The target was large ribosomal subunit protein uL16.

Target sequence: MFIPKKTKYKKDFKGRISGNAKGGYTLAFGTYGLKSLEPGRLTSKQVESARRSISRTLKRVGKVWIRVFCHTPVSKKPMDVRMGKGKGSIEMWVCKVKPGKILFEISGVSLNLAKEALQKSQAKLPVKCKFISDEL

Starting antibody Fv, with each chain numbered sequentially: VH: EVQLVESGAEVKKPGSSVKVSCKASGGSFNRLVISWVRQAPGQGLEWMGRIRTRNGETRYAQKFQGRVTITADESTSTAYMELSSLRSEDTAVYYCARFASASSDNKNDYWGQGTTVTVSS VL: QSALTQPASVSGSLGQSVTISCTGTSSDVHLKDFLSWYQQHPGKAPNLMIYDTTRPSGVSNRFSGSKSGNTASLTISGLQAEDEADYYCSSLTDDLTVVFGGGTKLTVL

A model of the two together, with the target as the first chain:
Amino acid sequence: MFIPKKTKYKKDFKGRISGNAKGGYTLAFGTYGLKSLEPGRLTSKQVESARRSISRTLKRVGKVWIRVFCHTPVSKKPMDVRMGKGKGSIEMWVCKVKPGKILFEISGVSLNLAKEALQKSQAKLPVKCKFISDEL
Amino acid sequence: EVQLVESGAEVKKPGSSVKVSCKASGGSFNRLVISWVRQAPGQGLEWMGRIRTRNGETRYAQKFQGRVTITADESTSTAYMELSSLRSEDTAVYYCARFASASSDNKNDYWGQGTTVTVSS
Amino acid sequence: QSALTQPASVSGSLGQSVTISCTGTSSDVHLKDFLSWYQQHPGKAPNLMIYDTTRPSGVSNRFSGSKSGNTASLTISGLQAEDEADYYCSSLTDDLTVVFGGGTKLTVL
């Protein structure tokens, strides 16, 4: 499995815009997932950190999908700024999630390994999450 | 609320096949994982297999591998279980079901009413 | 032989409590993650009583589930005549197939 650029390309090339825009509360790609239990704002750094945690635990076996895209820019608040210095450049990218939003999906690995990977990745995220599966 | 309605009772001869239908209503068919469970007279429950309707993926119990085929038709919201090379031991009630699970959003089980299949010469 | 072992029968008096056990006979069974308990009256489809340790909506609070290691337990308190039925546990295997226990006939005395 390649680094984030390849994962992002696989996960959400233009066609996935409709999936991400219209749903994201049910599994669409994998058989296991990580679902948010509360509202929150995720930064792109947090999402990437969680993705890396998943990839590391899986030892790059199987497939991973990212179901969130952080497309909202946020400017860094100026410190001690006087009139005439405007706001700084874009410092981070964020996305809002609602309870029930699926953040990641996995396939091609065992149930126990998927559960371990997804539960460990929760530590990288600012929201409480739940492991889900559609085996039953 | 999902409801599962099965096809009617069948009487079959040894060596033939049976195909039982399970029509789902009251929910999104493509979100169901439909299992087939049978119960011979006086015996326990025996899981045969299941289909994940959104992608057609099947899984079968080893005992039935090679004799059972589970399919789904989204246009009619119907799942099917076909059991071939029937023997008298296959006489049973056949249920379709969708199970609740702690690792899913499924908080309710749904069971068909059962289809009696009798295999006799 | 099923990968889940249950006693063939248990009995209890009206108003008492009984516990039905379900033990995985091999490490292939995921009782920790996938466990269900079913009640079945003669001639009817099974009725879900517990999934994992959770009681579904509509199931009496006299029914409770617990698990430890490779053993799960269904406890029925305040036994009533209508509790007389067959009880099955089920779980998921490493091969991602479902297994049922052999069933336990509960007799209410």

All structures, and all effects of changes on binding, were computed rather than measured.

## Round 1: VH V33A

VH Val33, in CDR-H1, rested against the target's last residue, Leu136. Shortening it to alanine was predicted to impair binding, so valine stayed. Alanine hardly reached Leu136, the binder shifted, and VH Arg52 lost its salt bridge to target Asp134. The valine's bulk probably helped seat the antibody against the end of the target chain.

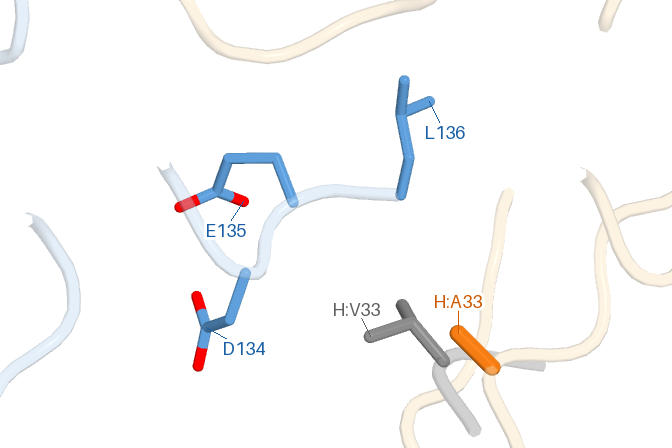
VH V33A, with the old side chain in gray, the new one in orange, and target Asp134, Glu135 and Leu136 in blue. Only one of the repeated predictions is pictured each time, with dashes for its possible hydrogen bonds; only those that persist from model to model count as bonds in the text.

## Round 2: VL F34K

Lysine replaced VL Phe34, a CDR-L1 residue lying against target Leu111 and Leu136. The variant scored level with the starting design and was not kept. In a shifted pose, lysine lost Leu111 but still touched Leu136 and hydrogen-bonded to the backbone of target Glu135. Polar gains may have offset the lost packing.

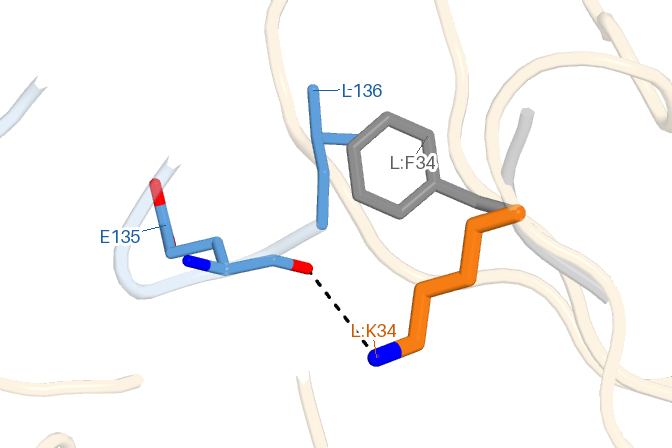
VL F34K near target Glu135 and Leu136, with the old binder overlaid on the new pose.

## Round 3: VL H30Y

VL His30 in CDR-L1, which only grazed target Asn112, became tyrosine. This design outperformed the starting one in silico, and the change was carried forward. Tyrosine made no lasting target contact, although the backbone of VH Ser104 gained a hydrogen bond to target Lys130. The local contacts did not explain the gain.

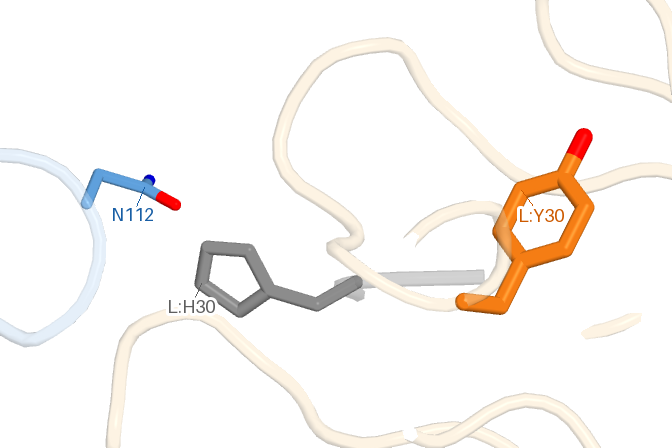
VL H30Y beside target Asn112.

## Round 4: VH S103D

In CDR-H3, VH Ser103 lay against target Phe131 and Ile132 and shared a backbone hydrogen bond with Ser133. Aspartate here was expected to hurt binding and was rejected. The binder moved, placing the aspartate against target Thr26, Leu27 and Asp134, with a hydrogen bond to the Leu27 backbone. A carboxylate is costly to bury and probably suited the original nonpolar site poorly.

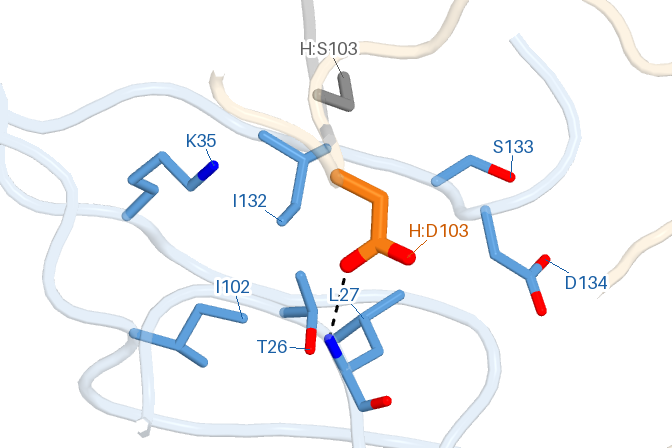
VH S103D among target Thr26, Leu27, Ile132 and Asp134, with the old binder overlaid on the new pose.

## Round 5: VH A102S

The neighboring VH Ala102, whose backbone hydrogen-bonded to target Lys130, became serine. The variant scored far below the best design so far and was dropped. Serine touched target Ile132 and bonded to the Ser133 backbone, but VH Ser103 left target Phe131 and VH Arg52 lost its salt bridge to target Asp134. Satisfying the hydroxyl may have disrupted more valuable interactions.

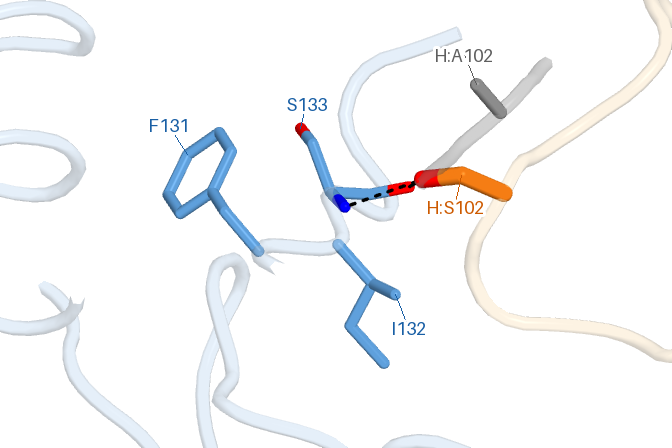
VH A102S near target Phe131, Ile132 and Ser133, with the old binder overlaid on the new pose.

## Round 6: VH S103Q

Glutamine was next to replace VH Ser103 beside target Phe131 and Ile132. It probably underperformed in silico, and serine remained. The backbone bond to target Ser133 survived, but packing against both nonpolar residues vanished, suggesting that a long, flexible amide fitted this surface poorly.

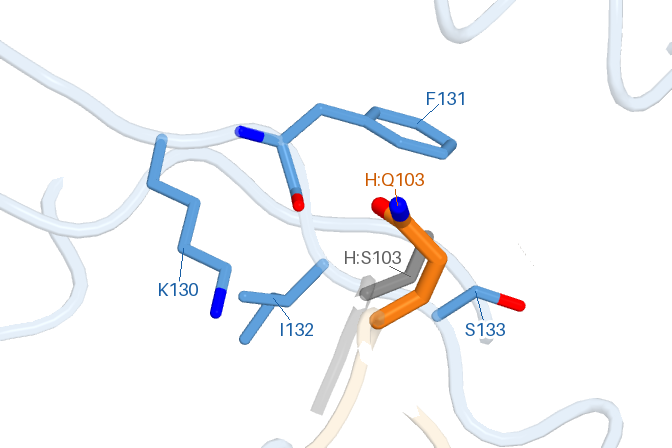
VH S103Q alongside target Lys130 through Ser133.

## Round 7: VL K32D

VL Lys32 in CDR-L1 hydrogen-bonded to target Asn112. Reversing its charge with aspartate left predicted binding about the same, and lysine was retained. Aspartate merely brushed target Lys115, while VL Leu31 gained contact with target Leu111. The lost hydrogen bond was apparently dispensable or compensated.

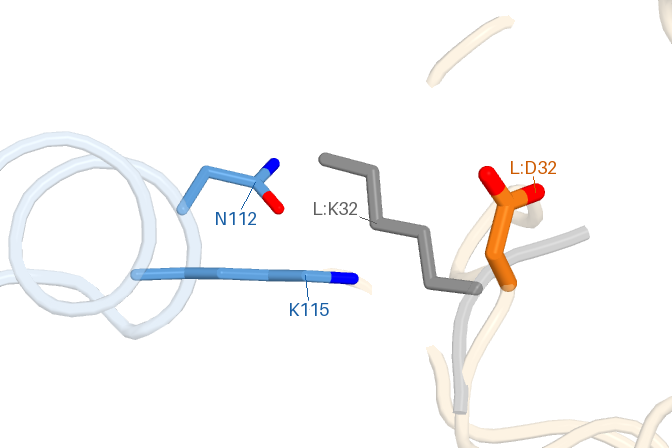
VL K32D near target Asn112 and Lys115.

## Round 8: VH S103Y

Tyrosine brought an aromatic ring to the site where VH Ser103 met target Phe131 and Ile132. It scored on a par with the best design so far and was not adopted. It preserved that packing and the backbone bond to target Ser133, and added a hydrogen bond to target Lys115. Hydrogen bonds lost by VH Arg52 and VH Ser104 may have cancelled the benefit.

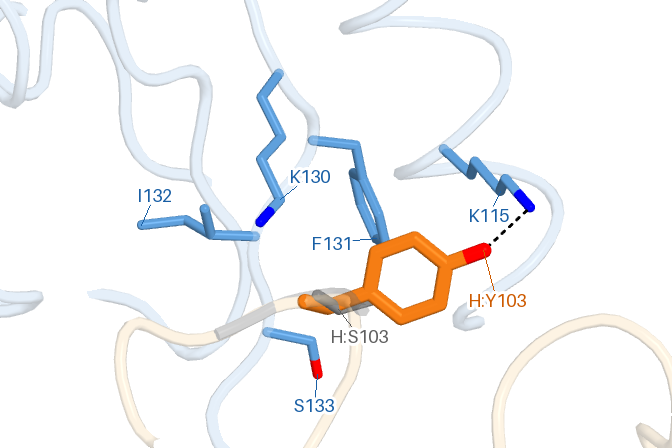
VH S103Y with target Lys115 and Lys130 through Ser133.

## Round 9: VH A102S/S103D

Serine replaced VH Ala102, whose backbone bonded to target Lys130, and aspartate replaced VH Ser103, which contacted target Phe131 through Ser133. The pair was predicted, with some doubt, to impair binding and was set aside. In a shifted pose, serine bonded to the backbones of target Ser133 and Leu136, while aspartate again lay against Thr26, Leu27 and Asp134. Contacts lost by VH Val33 and VH Arg52 may have outweighed these additions.

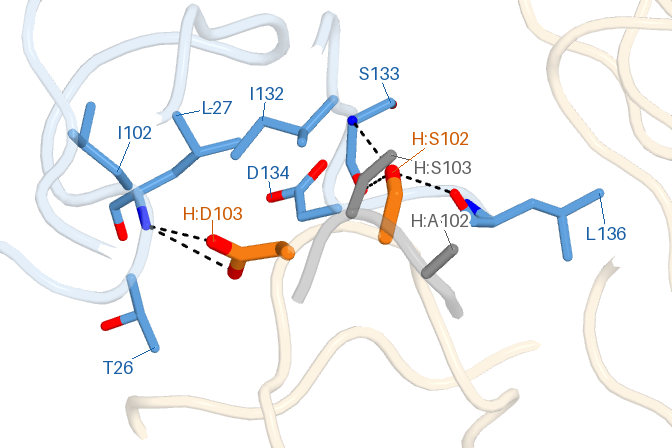
VH A102S/S103D near target Thr26, Leu27, Ser133 and Leu136, with the old binder overlaid on the new pose.

## Round 10: VL V98L

VL Val98 in CDR-L3 touched target Leu136. With leucine in its place, the design underperformed severely in silico and was discarded. No reliable complex emerged, so the new contacts were unknown. The space beside Leu136 may have been too tight for a longer side chain.

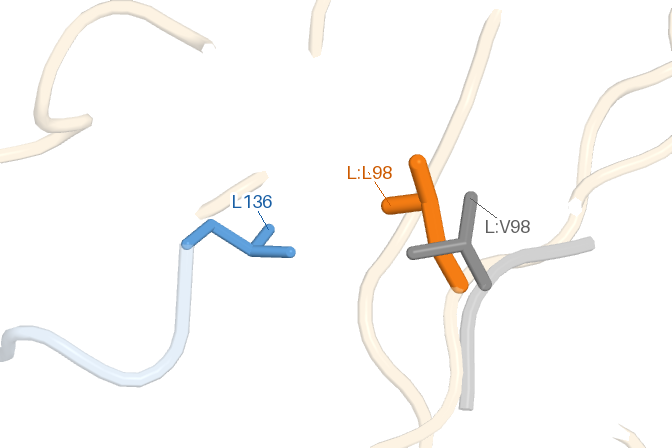
VL V98L beside target Leu136.

## Round 11: VH D105P

VH Asp105 in CDR-H3 formed a salt bridge with target Lys35. Proline here was expected to hurt binding greatly and was rejected. The binder could not be placed with confidence. Proline removed the charge and restricted the backbone, either of which could have unsettled the loop.

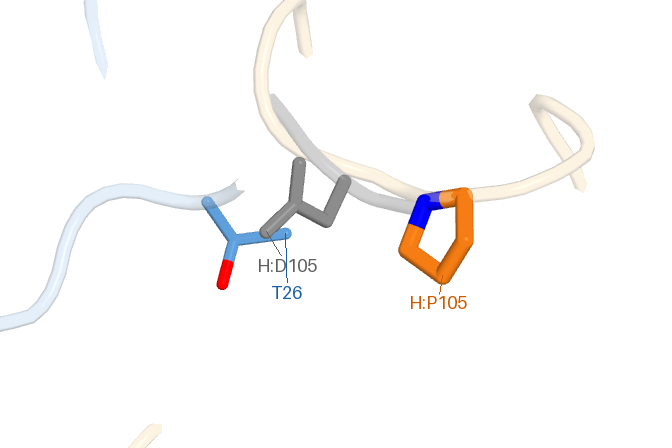
VH D105P near target Thr26, with the old binder overlaid on the new pose.

## Round 12: VH F99M

Methionine replaced VH Phe99, a CDR-H3 residue in contact with target Leu136. The variant scored far below the best design so far, so phenylalanine stayed. Its pose was too uncertain to interpret, but a flexible chain may have been a poor substitute for a rigid ring, even though both are hydrophobic.

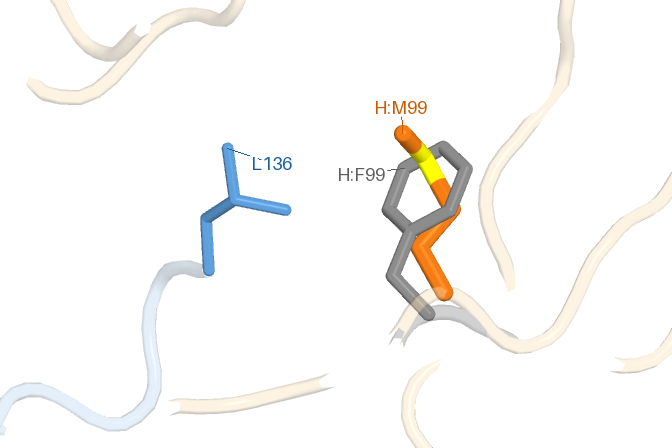
VH F99M near target Leu136, with the old binder overlaid on the new pose.

## Round 13: VH S103V

VH Ser103, still against target Phe131 and Ile132, became valine. The change was predicted to improve binding and was kept alongside VL H30Y. Valine held the same packing partners and the backbone bond to target Ser133. Being nonpolar and beta-branched, it probably matched those side chains while favoring an extended backbone. This fitted the earlier rounds, in which tyrosine preserved the packing and was tolerated, whereas aspartate and glutamine lost some or all of it.

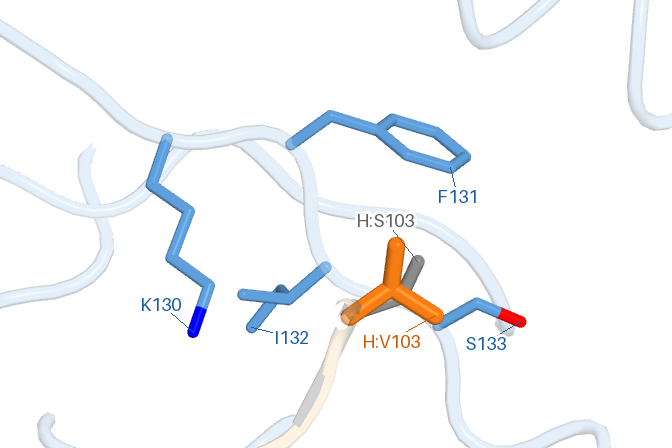
VH S103V alongside target Lys130 through Ser133.

## Round 14: VH D105P

With VH Val103 in place, proline again replaced VH Asp105, the partner of target Lys35. It once more underperformed badly in silico and was dropped. Proline found no stable contact, the binder moved, and VH Arg31 and VH Val33 lost their packing on the target. The loop apparently still needed the salt bridge, a backbone shape that proline could not adopt, or both.

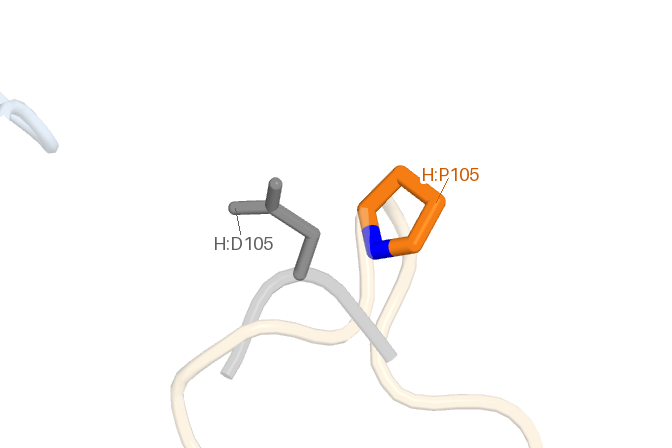
VH D105P, with the old binder overlaid on the new pose and no target residue close enough to draw.

## Round 15: VH A102S/VL L96N

VH Ala102, backbone-bonded to target Lys130, became serine, while VL Leu96 in CDR-L3, which touched target Leu111 and Glu135, became asparagine. Together they scored above the best design so far, and both were kept.

The pose shifted. Serine touched target Ile132 and hydrogen-bonded to Lys35 and the backbones of Ser133 and Leu136. Asparagine lay against target Thr31 and Tyr32 and hydrogen-bonded to Tyr32 and Glu135. This polar network plausibly supported the new pose, but neither change could be credited alone: asparagine was never tried separately, and serine had fared poorly in designs lacking both it and VH Val103.

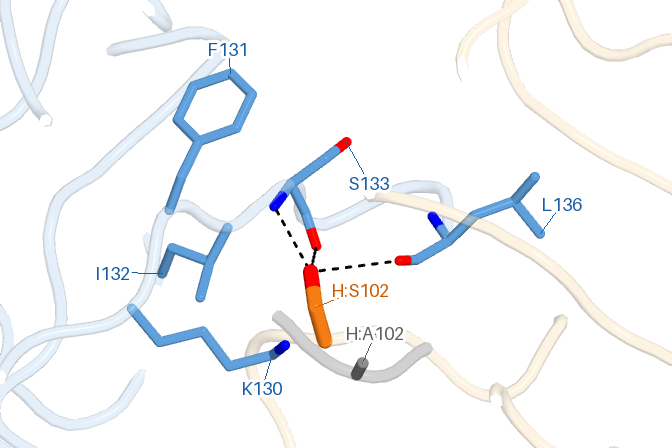
VH A102S near target Lys130, Ile132, Ser133 and Leu136, with the old binder overlaid on the new pose.

## Round 16: VL N96E

Glutamate replaced the new VL Asn96, which bonded to target Tyr32 and Glu135. The change was expected to hurt binding, and asparagine stayed. Glutamate held on to Tyr32 but lost the bond to Glu135 and brought a negative charge close to it, making repulsion a likely cause.

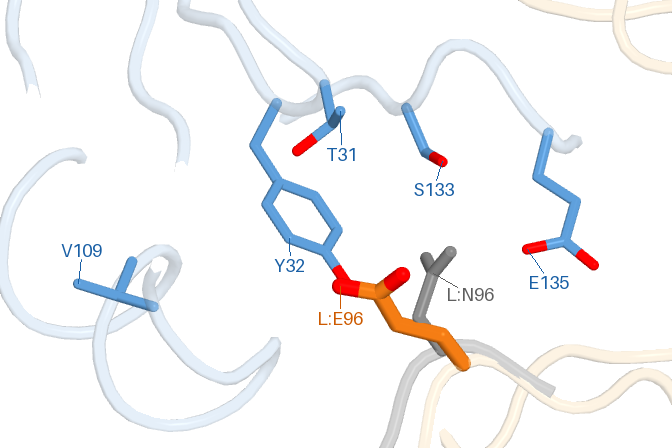
VL N96E among target Thr31, Tyr32 and Glu135.

## Round 17: VH S102H/VL F34M

Histidine replaced VH Ser102, which bonded to target Lys35, Ser133 and Leu136, and methionine replaced VL Phe34, by now against target Leu111, Phe131 through Ser133, and Leu136. The pair was predicted to impair binding severely and was rejected. No dependable pose was found. Crowding by histidine or loss of the phenyl ring could have been responsible, but their effects could not be separated.

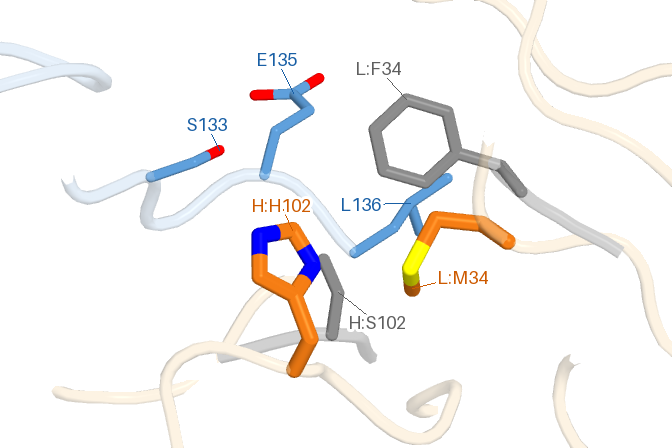
VH S102H/VL F34M near target Ser133, Glu135 and Leu136, with the old binder overlaid on the new pose.

## Round 18: VL T93I

VL Thr93 in CDR-L3 made only glancing contact with target Tyr32 and Leu111. Isoleucine here scored far below the best design so far and was not kept. The pose was uncertain, and threonine's faint contacts did not explain so large a loss. Its hydroxyl may have helped shape the loop.

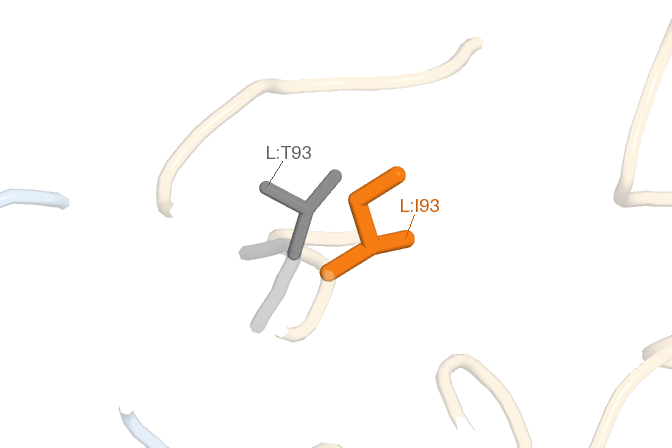
VL T93I, with no target residue close enough to draw.

## Round 19: VH R50Y

VH Arg50 in CDR-H2 lay against target Glu135 and formed a salt bridge with it. Tyrosine in its place underperformed by a wide margin in silico, so arginine stayed. No trustworthy pose resulted. A neutral ring probably could not replace arginine's charge beside the target's acidic tail.

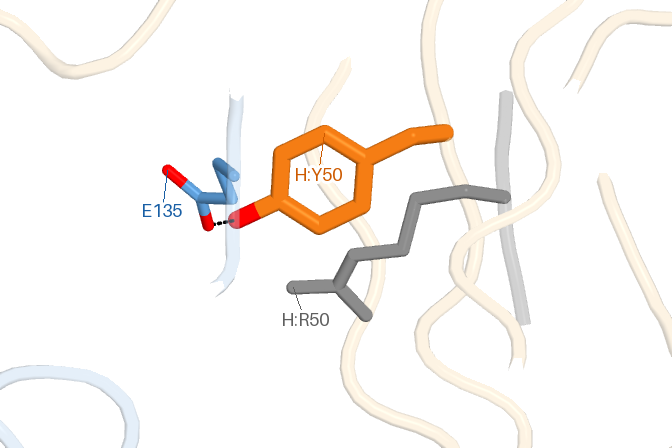
VH R50Y beside target Glu135.

## The final design

The best design came from round 15. It carried VH A102S/S103V and VL H30Y/L96N and scored far above the starting antibody.

Final sequence: VH: EVQLVESGAEVKKPGSSVKVSCKASGGSFNRLVISWVRQAPGQGLEWMGRIRTRNGETRYAQKFQGRVTITADESTSTAYMELSSLRSEDTAVYYCARFASSVSDNKNDYWGQGTTVTVSS VL: QSALTQPASVSGSLGQSVTISCTGTSSDVYLKDFLSWYQQHPGKAPNLMIYDTTRPSGVSNRFSGSKSGNTASLTISGLQAEDEADYYCSSLTDDNTVVFGGGTKLTVL

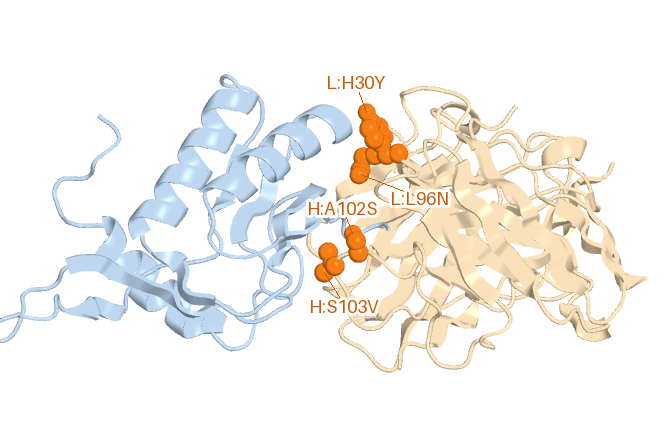
The final complex, with the target in pale blue, the binder in pale orange, and side chains that differ from the start as orange spheres.

## What the target wanted

The predictions favored a binder that surrounded the target's C-terminal stretch, Phe131 through Leu136, and complemented its charges. VH Arg50 paired with target Glu135, and VH Arg52 and VH Arg54 with target Asp134. Nearby, VH Asp105 and VL Asp33 met target Lys35 and Lys115, respectively. Target Leu136 called for closely fitted nonpolar partners, especially VH Phe99 and VL Val98. VL Phe34 also packed broadly there, although lysine had been tolerated in the starting design.

A compact nonpolar side chain was favored at VH 103, where the backbone paired with target Ser133. Small, neutral hydrogen-bonding residues were favored at VH 102 and VL 96 when introduced together alongside VH Val103. Tyrosine was preferred to histidine at VL 30 and ended up against target Leu111 and Asn112.

The predictions argued against acidic residues at VH 103 or VL 96, proline at VH 105, and tyrosine in place of VH Arg50. They also disfavored the seemingly mild changes VH V33A, VH F99M, VL V98L and VL T93I, which suggested that side-chain shape mattered as well as polarity.